# Fitting a nanobody to the helix and strand of a HicB-like antitoxin

How can a binder cover greasy side chains that lie among charged and polar ones? This site on a HicB-like antitoxin domain-containing protein posed that problem. A helix displayed methionine, valine, alanine and leucine between glutamates, while neighbouring strands and loops offered backbone groups, amides and more nonpolar surface. Burying hydrocarbon is generally favorable, but burying a polar group without a partner has a cost.

Target sequence: MEFTAVYIEVPEGFIAFVEELPGVNTQGETLQEARENLQEATAMVLEANRELAEQSLAGKTVVKEQFVPVP

Starting nanobody (VHH): QVQLQQSGGGLVQAGGSLRLSCAASGRISSIYIMGWFRQAPGKEREFVGGIVWEISVTTYADSVRGRFTISRDDAKATVYLQMNSLKPEDTAVYYCATLQRIEFPGIPVLRIIWGQGTQVTVSS

Backbone model:
Amino acid sequence: MEFTAVYIEVPEGFIAFVEELPGVNTQGETLQEARENLQEATAMVLEANRELAEQSLAGKTVVKEQFVPVP
Amino acid sequence: QVQLQQSGGGLVQAGGSLRLSCAASGRISSIYIMGWFRQAPGKEREFVGGIVWEISVTTYADSVRGRFTISRDDAKATVYLQMNSLKPEDTAVYYCATLQRIEFPGIPVLRIIWGQGTQVTVSS
């Protein structure tokens, strides 16, 4: 499954977000800056979300596997 | 606005330790996540680890988990990266970064702010 980056031009530059991932967003003064910033913002938010989810698993017996959704 | 000032870094032998600091100033209440990326020559910048500011939850990339530790000095708005058991592959420029909650224009978004970068070199 691939994600969709959306860029909205505004007078101050660009707003960027990932359509499928609530809370993953950023901004930039140019399209290229917004594009680059979105990469780093995605990494920071997803790793934070992963750790919060991991903490909810403490003390449980779990099974983990890679999940690739079928279209 | 938030400004980031990095300190620390340098040359160390494999197996050694270094501690990096990143001091935030300005609108500290707007910080969402603060952490580190690194970039070795010829490689893409990669996430190292971070801390969710309000609840002090730390997270780490798999490549450094168990060797690197992030801590925070609440009074100084400073985050530390303690790097232990360093390997030559940890050699990189380390960038402190923060996601700041802002309005742009009038819409809540996350702004990334970068520190200036510091070189960490691990010799064999």
């Amino acid at each position: 499954m691939e994600f969709t980056a959306v860029y909205i031009e505004v007078p101050e530059g660009f707003i960027a977000f990932v359509e499928e991932l609530p809370g993953v967003n950023t901004q930039g003064e140019t399209l290229q800056e917004a594009r680059e910033n979105l990469q780093e913002a995605t990494a920071m938010v997803l790793e934070a979300n992963r750790e919060l989810a991991e903490q909810s698993l403490a003390g449980k017996t779990v099974v983990k596997e890679q999940f690739v959704p079928v279209p | 606005q938030v400004q980031l000032q990095q300190s620390g870094g340098g040359l160390v032998q494999a197996g050694g330790s270094l501690r990096l600091s990143c001091a935030a100033s300005g609108r500290i209440s707007s910080i969402y996540i603060m952490g580190w990326f690194r970039q070795a020559p010829g490689k893409e910048r990669e996430f190292v680890g971070g801390i969710v500011w309000e609840i002090s939850v730390t997270t780490y990339a798999d490549s450094v988990r168990g060797r690197f530790t992030i801590s925070r000095d609440d009074a100084k708005a400073t985050v530390y990266l303690q790097m232990n058991s360093l390997k030559p592959e940890d050699t990189a420029v380390y960038y402190c970064a923060t996601l700041q909650r802002i309005e742009f224009p009038g819409i809540p978004v996350l702004r990334i702010i970068w520190g200036q970068g510091t070189q960490v070199t691990v010799s064999s």

Every structure and binding outcome here was computed, and none was measured. Residues are numbered sequentially along each chain, without an antibody numbering scheme. A script chose the replacements, all in the binder, and each mutant was built on and compared with the template, the best design up to that point.

## 1. p.Ile55Leu/p.Leu99Ile

The binder's Ile55, in CDR2, rested against target Leu52, and its Leu99, in CDR3, against target Ala41 and Met44. Both were exchanged for their isomers. The predicted outcome for binding was a steep decline.

No reliable pose emerged. Moving a branch can spoil a close fit even at constant size, but either replacement could have been responsible.

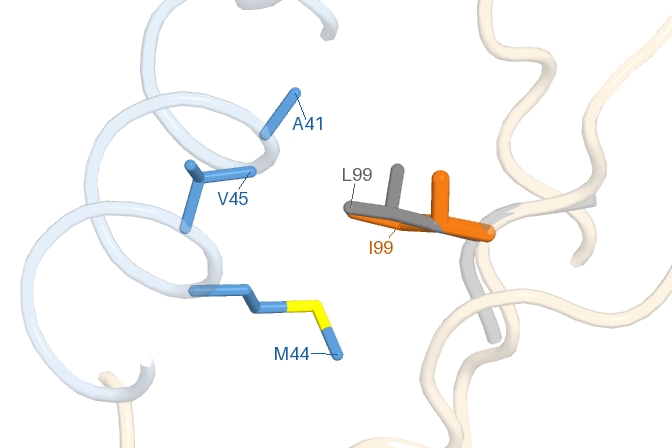
The p.Leu99Ile replacement beside target Ala41, Met44 and Val45, with the old side chain gray, the new one orange and target residues blue. Only one of the repeated predictions is pictured each time, with dashes for its possible hydrogen bonds; a bond that most other predictions lack is treated as absent in the text.

## 2. p.Leu110Phe

In CDR3, Leu110 made backbone hydrogen bonds with target Asn25 and Thr26 and also leaned on Asn25. With phenylalanine there, the computed verdict was a loss.

The mutant could not be placed confidently on the target, so no contacts explained the result. Perhaps the loop, in this template, could not accommodate the ring.

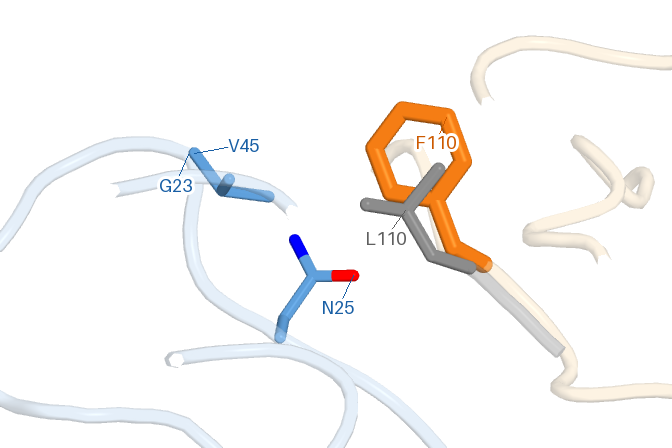
The p.Leu110Phe replacement with target Gly23, Asn25 and Val45.

## 3. p.Pro105Tyr

Pro105 of CDR3 lay against Val10 and Glu12 in a target loop. Replacing it with tyrosine was expected to strengthen the complex.

Tyr105 touched target Val10 and Pro11, and the binder's Val109 gained contact with target Thr26. The benefit may have come from the new ring or from freeing the backbone of proline's constraint. This mutant became the template.

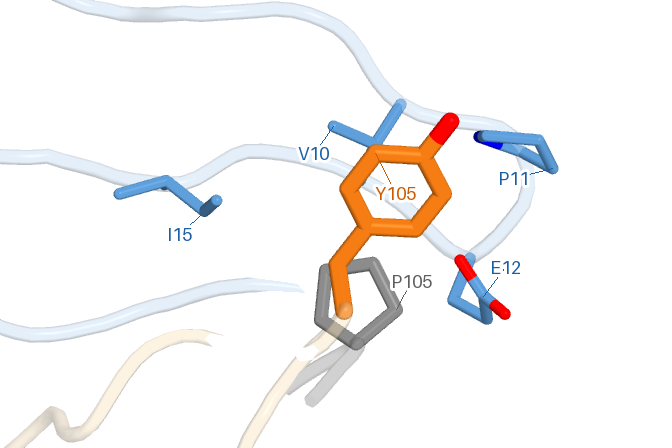
The p.Pro105Tyr replacement with target Val10, Pro11, Glu12 and Ile15.

## 4. p.Ile28Thr

Ile28, in the binder's CDR1, had no lasting contact with the target. Its replacement by the smaller, polar threonine was likely a wash.

Thr28 made no lasting contact either, which probably explained the indifference. Binder Arg111 lost touch with target Gln27 at no evident cost. The template was retained.

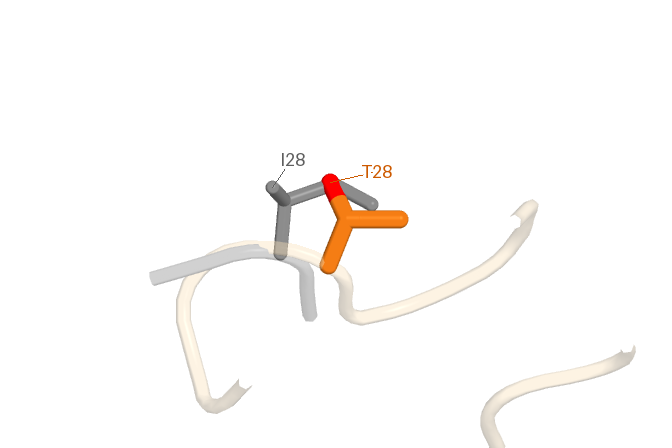
The p.Ile28Thr replacement, with no target residue near enough to be drawn.

## 5. p.Leu110Phe

Leu110 still made backbone hydrogen bonds with target Asn25 and Thr26, and phenylalanine was now tried alongside Tyr105. The modelled interaction kept about the strength of the template's.

Phe110 preserved both bonds but added no packing, and binder Arg111 left target Gln27. Since only position 105 distinguished this mutant from mutant 2, tolerance of the ring apparently depended on the rest of the loop. The replacement was not kept.

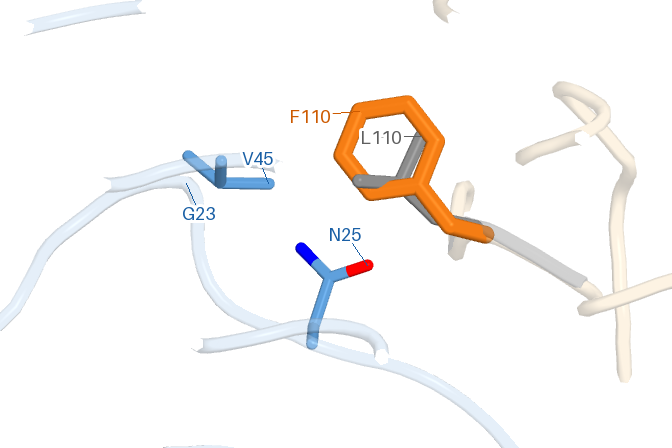
The p.Leu110Phe replacement near target Gly23, Asn25 and Val45.

## 6. p.Ile112Val

Ile112 of CDR3 covered Asn37, Glu40 and Ala41 on the target helix. The binder bearing valine, one carbon shorter, was predicted to hold the target about as well as the template.

Val112 reached only Asn37, and binder Arg111 lost target Gln27. Meanwhile, framework Arg65 gained a salt bridge with target Glu51, possibly offsetting the lost packing. The template kept Ile112.

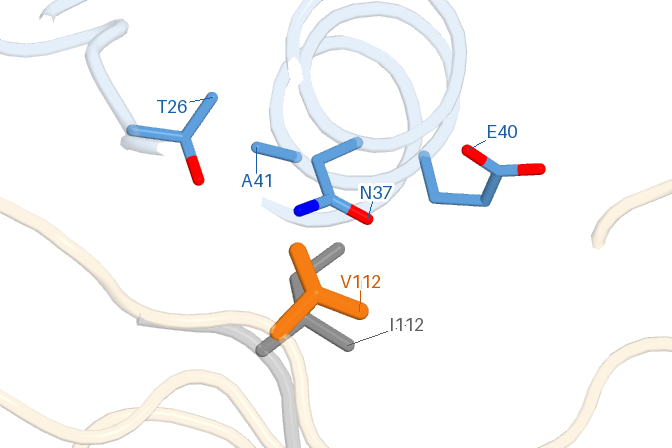
The p.Ile112Val replacement with target Thr26, Asn37, Glu40 and Ala41.

## 7. p.Ile33Thr/p.Leu99Ile

Ile33 of CDR1 met target Met44 and Val45, while Leu99 met target Ala41 and Met44. They were changed to threonine and isoleucine, respectively. The result was a large predicted drop in binding.

No dependable pose was found. A hydroxyl beside a greasy patch and a relocated branch could each have disturbed the cover over Met44, and their effects could not be separated.

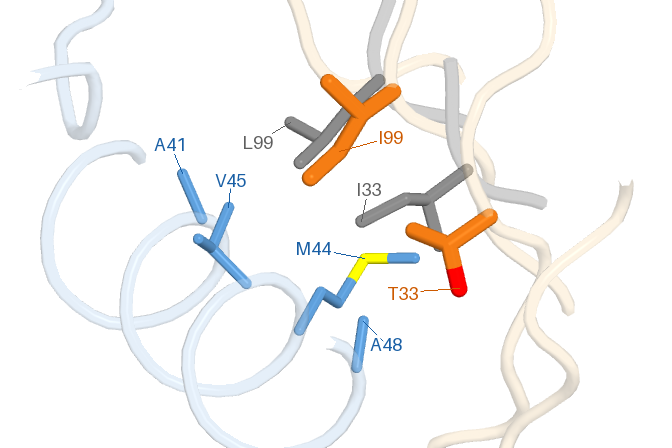
The p.Ile33Thr/p.Leu99Ile replacements with target Ala41, Met44, Val45 and Ala48.

## 8. p.Val57Leu/p.Thr59Leu

In CDR2, Val57 touched target Glu51, Leu52 and Gln55, and Thr59 touched target Glu47 and Glu51. With leucine at both positions, the calculation returned a gain.

Leu57 kept the same partners, and Leu59 added Ala48. Binder Arg65 formed a salt bridge with target Glu47, although binder Arg45 lost its bridge to target Glu40 and binder Ile55 left target Leu52. The longer side chains plausibly covered more of the helix, including the hydrocarbon stems of its glutamates. Neither could be credited alone, and both entered the template.

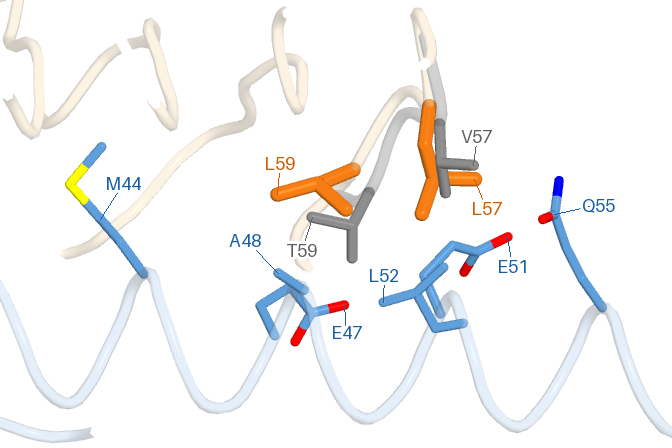
The p.Val57Leu/p.Thr59Leu replacements along target Glu47, Ala48, Glu51, Leu52 and Gln55.

## 9. p.Gly35Leu

Gly35 of CDR1 only grazed target Met44. Giving it a leucine side chain was expected to weaken the complex severely.

The prediction yielded no trustworthy arrangement of the two proteins. What looked like spare room beside glycine was probably space needed by Met44 or by the binder's own side chains.

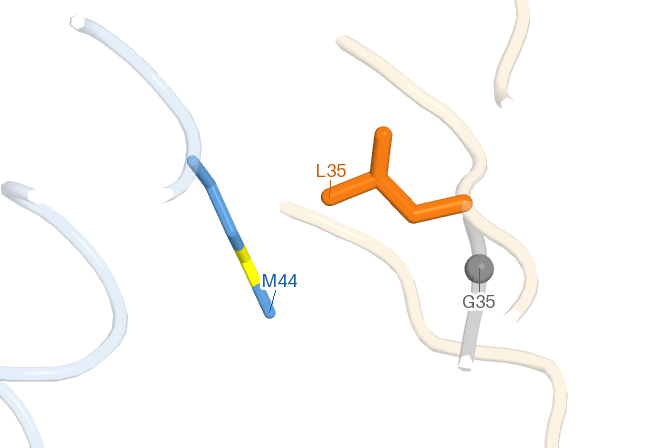
The p.Gly35Leu replacement beside target Met44.

## 10. p.Leu110Val

Leu110, with its backbone hydrogen bonds to target Asn25 and Thr26, was shortened to valine. This was likely a major setback.

Val110 still bonded to both residues, now backbone to backbone with Asn25, while framework Phe37 lost target Ala43. These small shifts hardly explained so large a predicted loss. Valine may have left a gap, or its branch close to the backbone may have fitted poorly.

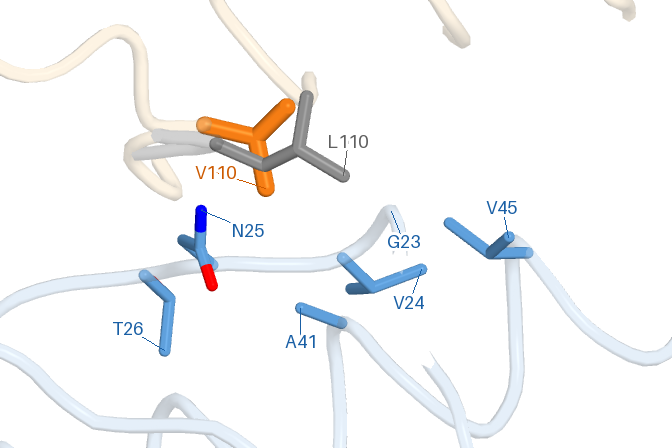
The p.Leu110Val replacement with target Gly23, Asn25, Thr26, Ala41 and Val45.

## 11. p.Leu99Ile/p.Leu110Val

Leu99 sat on target Ala41 and Met44, and Leu110 bonded to target Asn25 and Thr26. Both received side chains branched at the beta carbon. The computed interaction lost much of the template's strength.

No pose was credible. Val110 had been damaging alone, so the part played by Ile99 remained uncertain, although all three mutants carrying it had lacked a reliable pose.

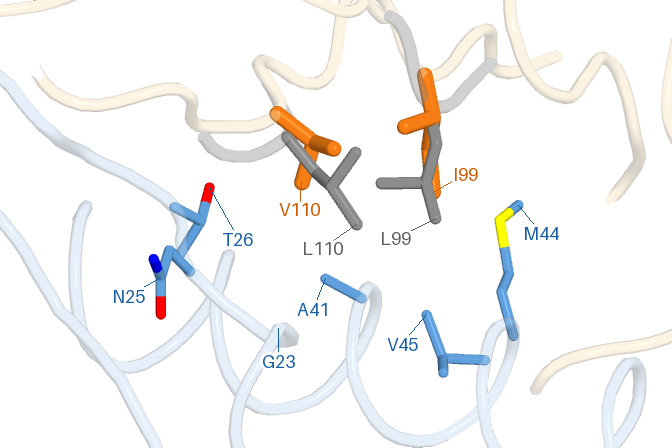
The p.Leu99Ile/p.Leu110Val replacements with target Asn25, Thr26, Ala41, Met44 and Val45.

## 12. p.Leu99Phe/p.Tyr105Arg

Leu99 contacted target Ala41 and Met44, and Tyr105 contacted target Val10 and Pro11. The binder bearing phenylalanine and arginine in their places was predicted to stick less well than the template.

Phe99 added target Glu40, while Arg105 kept Val10 and formed a salt bridge with target Glu12. Binder Phe110 was absent, but Leu110 gained a backbone-to-backbone bond with target Asn25. In the framework, however, Phe37 lost target Glu40 and Ala43, and Phe47 lost target Glu47. The new ring may have crowded these aromatics off the helix, though neither replacement was tested alone.

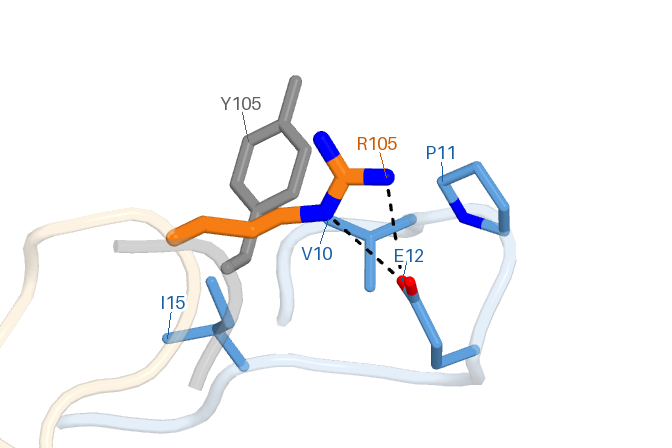
The p.Tyr105Arg replacement with target Val10, Pro11, Glu12 and Ile15.

## 13. p.Val109Tyr

Val109 of CDR3 lay along the target strand at Asn25, Thr26 and Gln27. It was enlarged to tyrosine, and the modelled outcome was a sharp decline in binding.

Tyr109 touched target Ile15 and Asn25 instead. Binder Phe104 and Arg111 both lost target Gln27, and binder Tyr105 lost target Pro11. Such widespread losses suggested that the ring had displaced the loop.

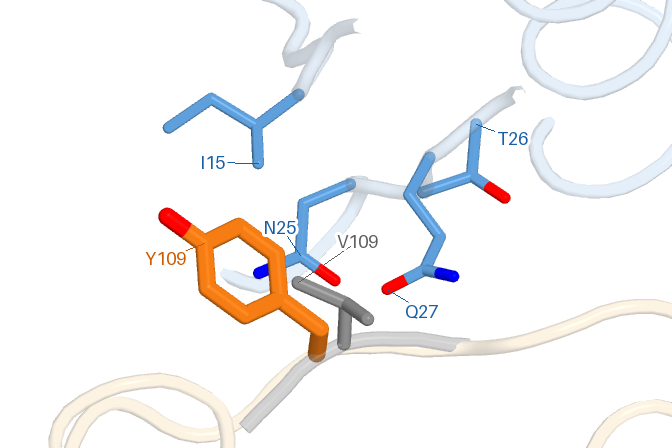
The p.Val109Tyr replacement with target Ile15, Asn25, Thr26 and Gln27.

## 14. p.Leu99Thr/p.Tyr105Met

Leu99, on target Ala41 and Met44, became threonine, and Tyr105, on target Val10 and Pro11, became methionine. The computed verdict was a heavy loss.

Met105 kept both partners, but Thr99 reached only Met44, and binder Arg111 left target Gln27. A short, polar residue over the nonpolar helix face was the likelier cause, though the pairing prevented a firm assignment.

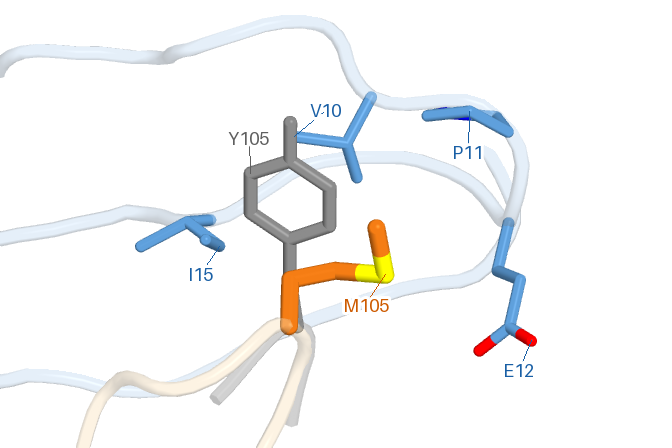
The p.Tyr105Met replacement with target Val10, Pro11, Glu12 and Ile15.

## 15. p.Leu110Phe

Leu110, hydrogen bonded to target Asn25 and Thr26, was changed to phenylalanine in the template carrying Leu57, Leu59 and Tyr105. This was expected to strengthen the complex.

Phe110 kept both bonds and now reached target Val45, although binder Pro108 lost a backbone hydrogen bond to Asn25. The CDR2 leucines may have seated the binder so that the ring could meet the helix. One replacement had thus been predicted harmful, neutral and helpful in three different templates. This time it was carried forward.

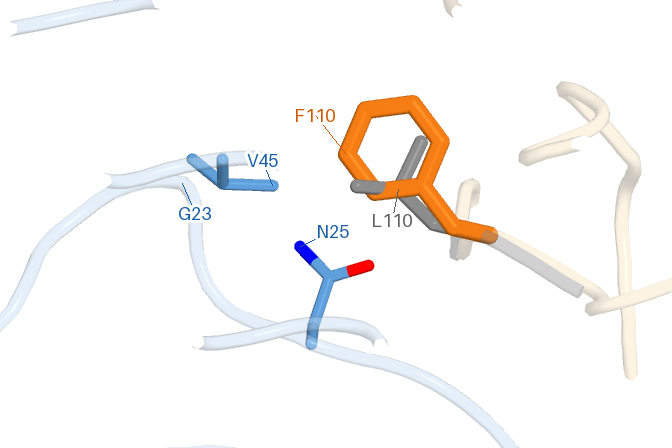
The p.Leu110Phe replacement alongside target Gly23, Asn25 and Val45.

## 16. p.Ile112Val

Ile112, still covering target Asn37, Glu40 and Ala41, was shortened to valine in the new template. The change was likely a setback.

As in mutant 6, Val112 retained only Asn37. Binder Pro108 regained its hydrogen bond to target Asn25, but no new salt bridge appeared this time, which may have left the lost packing uncompensated. Ile112 stayed.

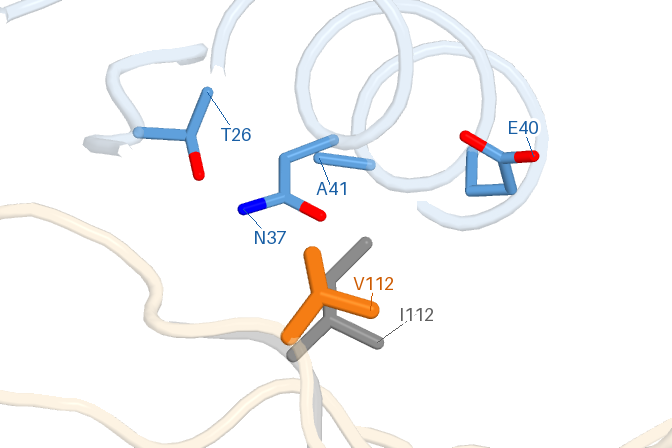
The p.Ile112Val replacement near target Thr26, Asn37, Glu40 and Ala41.

## 17. p.Val109Pro

Val109, here resting on target Thr26 and Gln27, was replaced by proline. The predicted interaction fell far below the template's in strength.

No convincing pose remained. Proline restricts the backbone and lacks an amide hydrogen, so it may have distorted the segment that hydrogen bonded to the target strand through neighbouring Phe110.

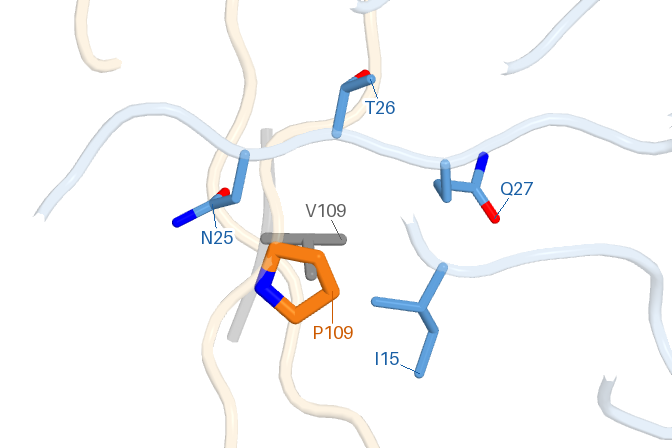
The p.Val109Pro replacement with target Ile15, Asn25, Thr26 and Gln27.

## 18. p.Tyr105Ala

Tyr105, against target Val10 and Pro11, was trimmed to alanine. The resulting binder was predicted to grip the target better than the template.

Ala105 touched only Val10, so added contact did not explain the gain. The ring was evidently dispensable, which suggested that mutant 3 had benefited mainly from losing proline. Alanine was kept.

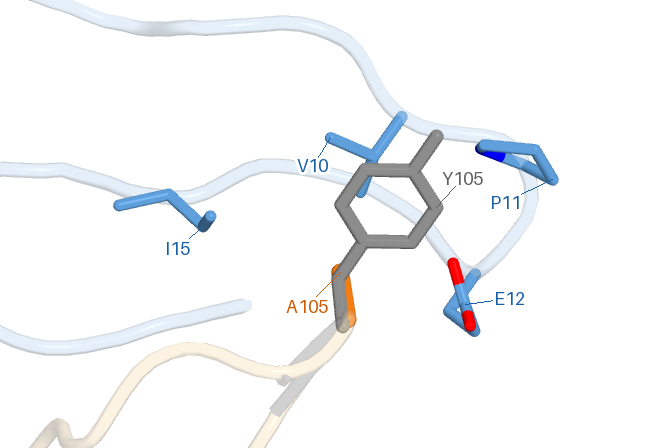
The p.Tyr105Ala replacement with target Val10, Pro11, Glu12 and Ile15.

## The resulting design and what the target favors

Mutant 18 was the best overall, differing from the start by p.Val57Leu/p.Thr59Leu/p.Pro105Ala/p.Leu110Phe. It had a confidently modelled interface and far better predicted binding than the starting nanobody.

Final sequence: QVQLQQSGGGLVQAGGSLRLSCAASGRISSIYIMGWFRQAPGKEREFVGGIVWEISLTLYADSVRGRFTISRDDAKATVYLQMNSLKPEDTAVYYCATLQRIEFAGIPVFRIIWGQGTQVTVSS

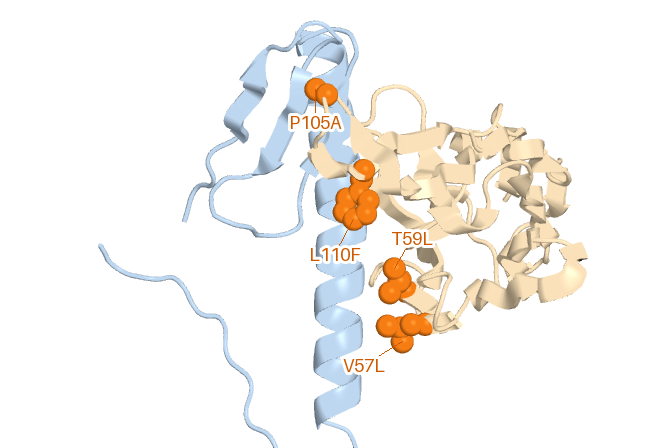
The whole final complex, with the target pale blue, the binder pale orange and side chains that differ from the start as orange spheres.

On the target helix, the predictions favored close nonpolar cover. Binder Ile33, Phe37, Phe47, Leu99 and Ile112 surrounded target Met44, with room left at Gly35. Further along, the binder's Leu57 and Leu59 together covered the face from target Glu47 to Gln55, while framework Arg65 paired with Glu47.

At the target strand, they favored a compact valine at binder position 109 and backbone hydrogen bonds from position 110 to target Asn25 and Thr26. Phenylalanine was preferred at 110 only in the setting where it reached target Val45. Binder Phe104 spanned target Val10, Ile15 and Gln27, and a small alanine served best beside it at 105.

The predictions argued against leucine at binder position 35, tyrosine or proline at 109, and valine at 110 or, less consistently, 112. Leu99 also seemed best left alone: every mutant that altered it fared worse, although each carried a second replacement.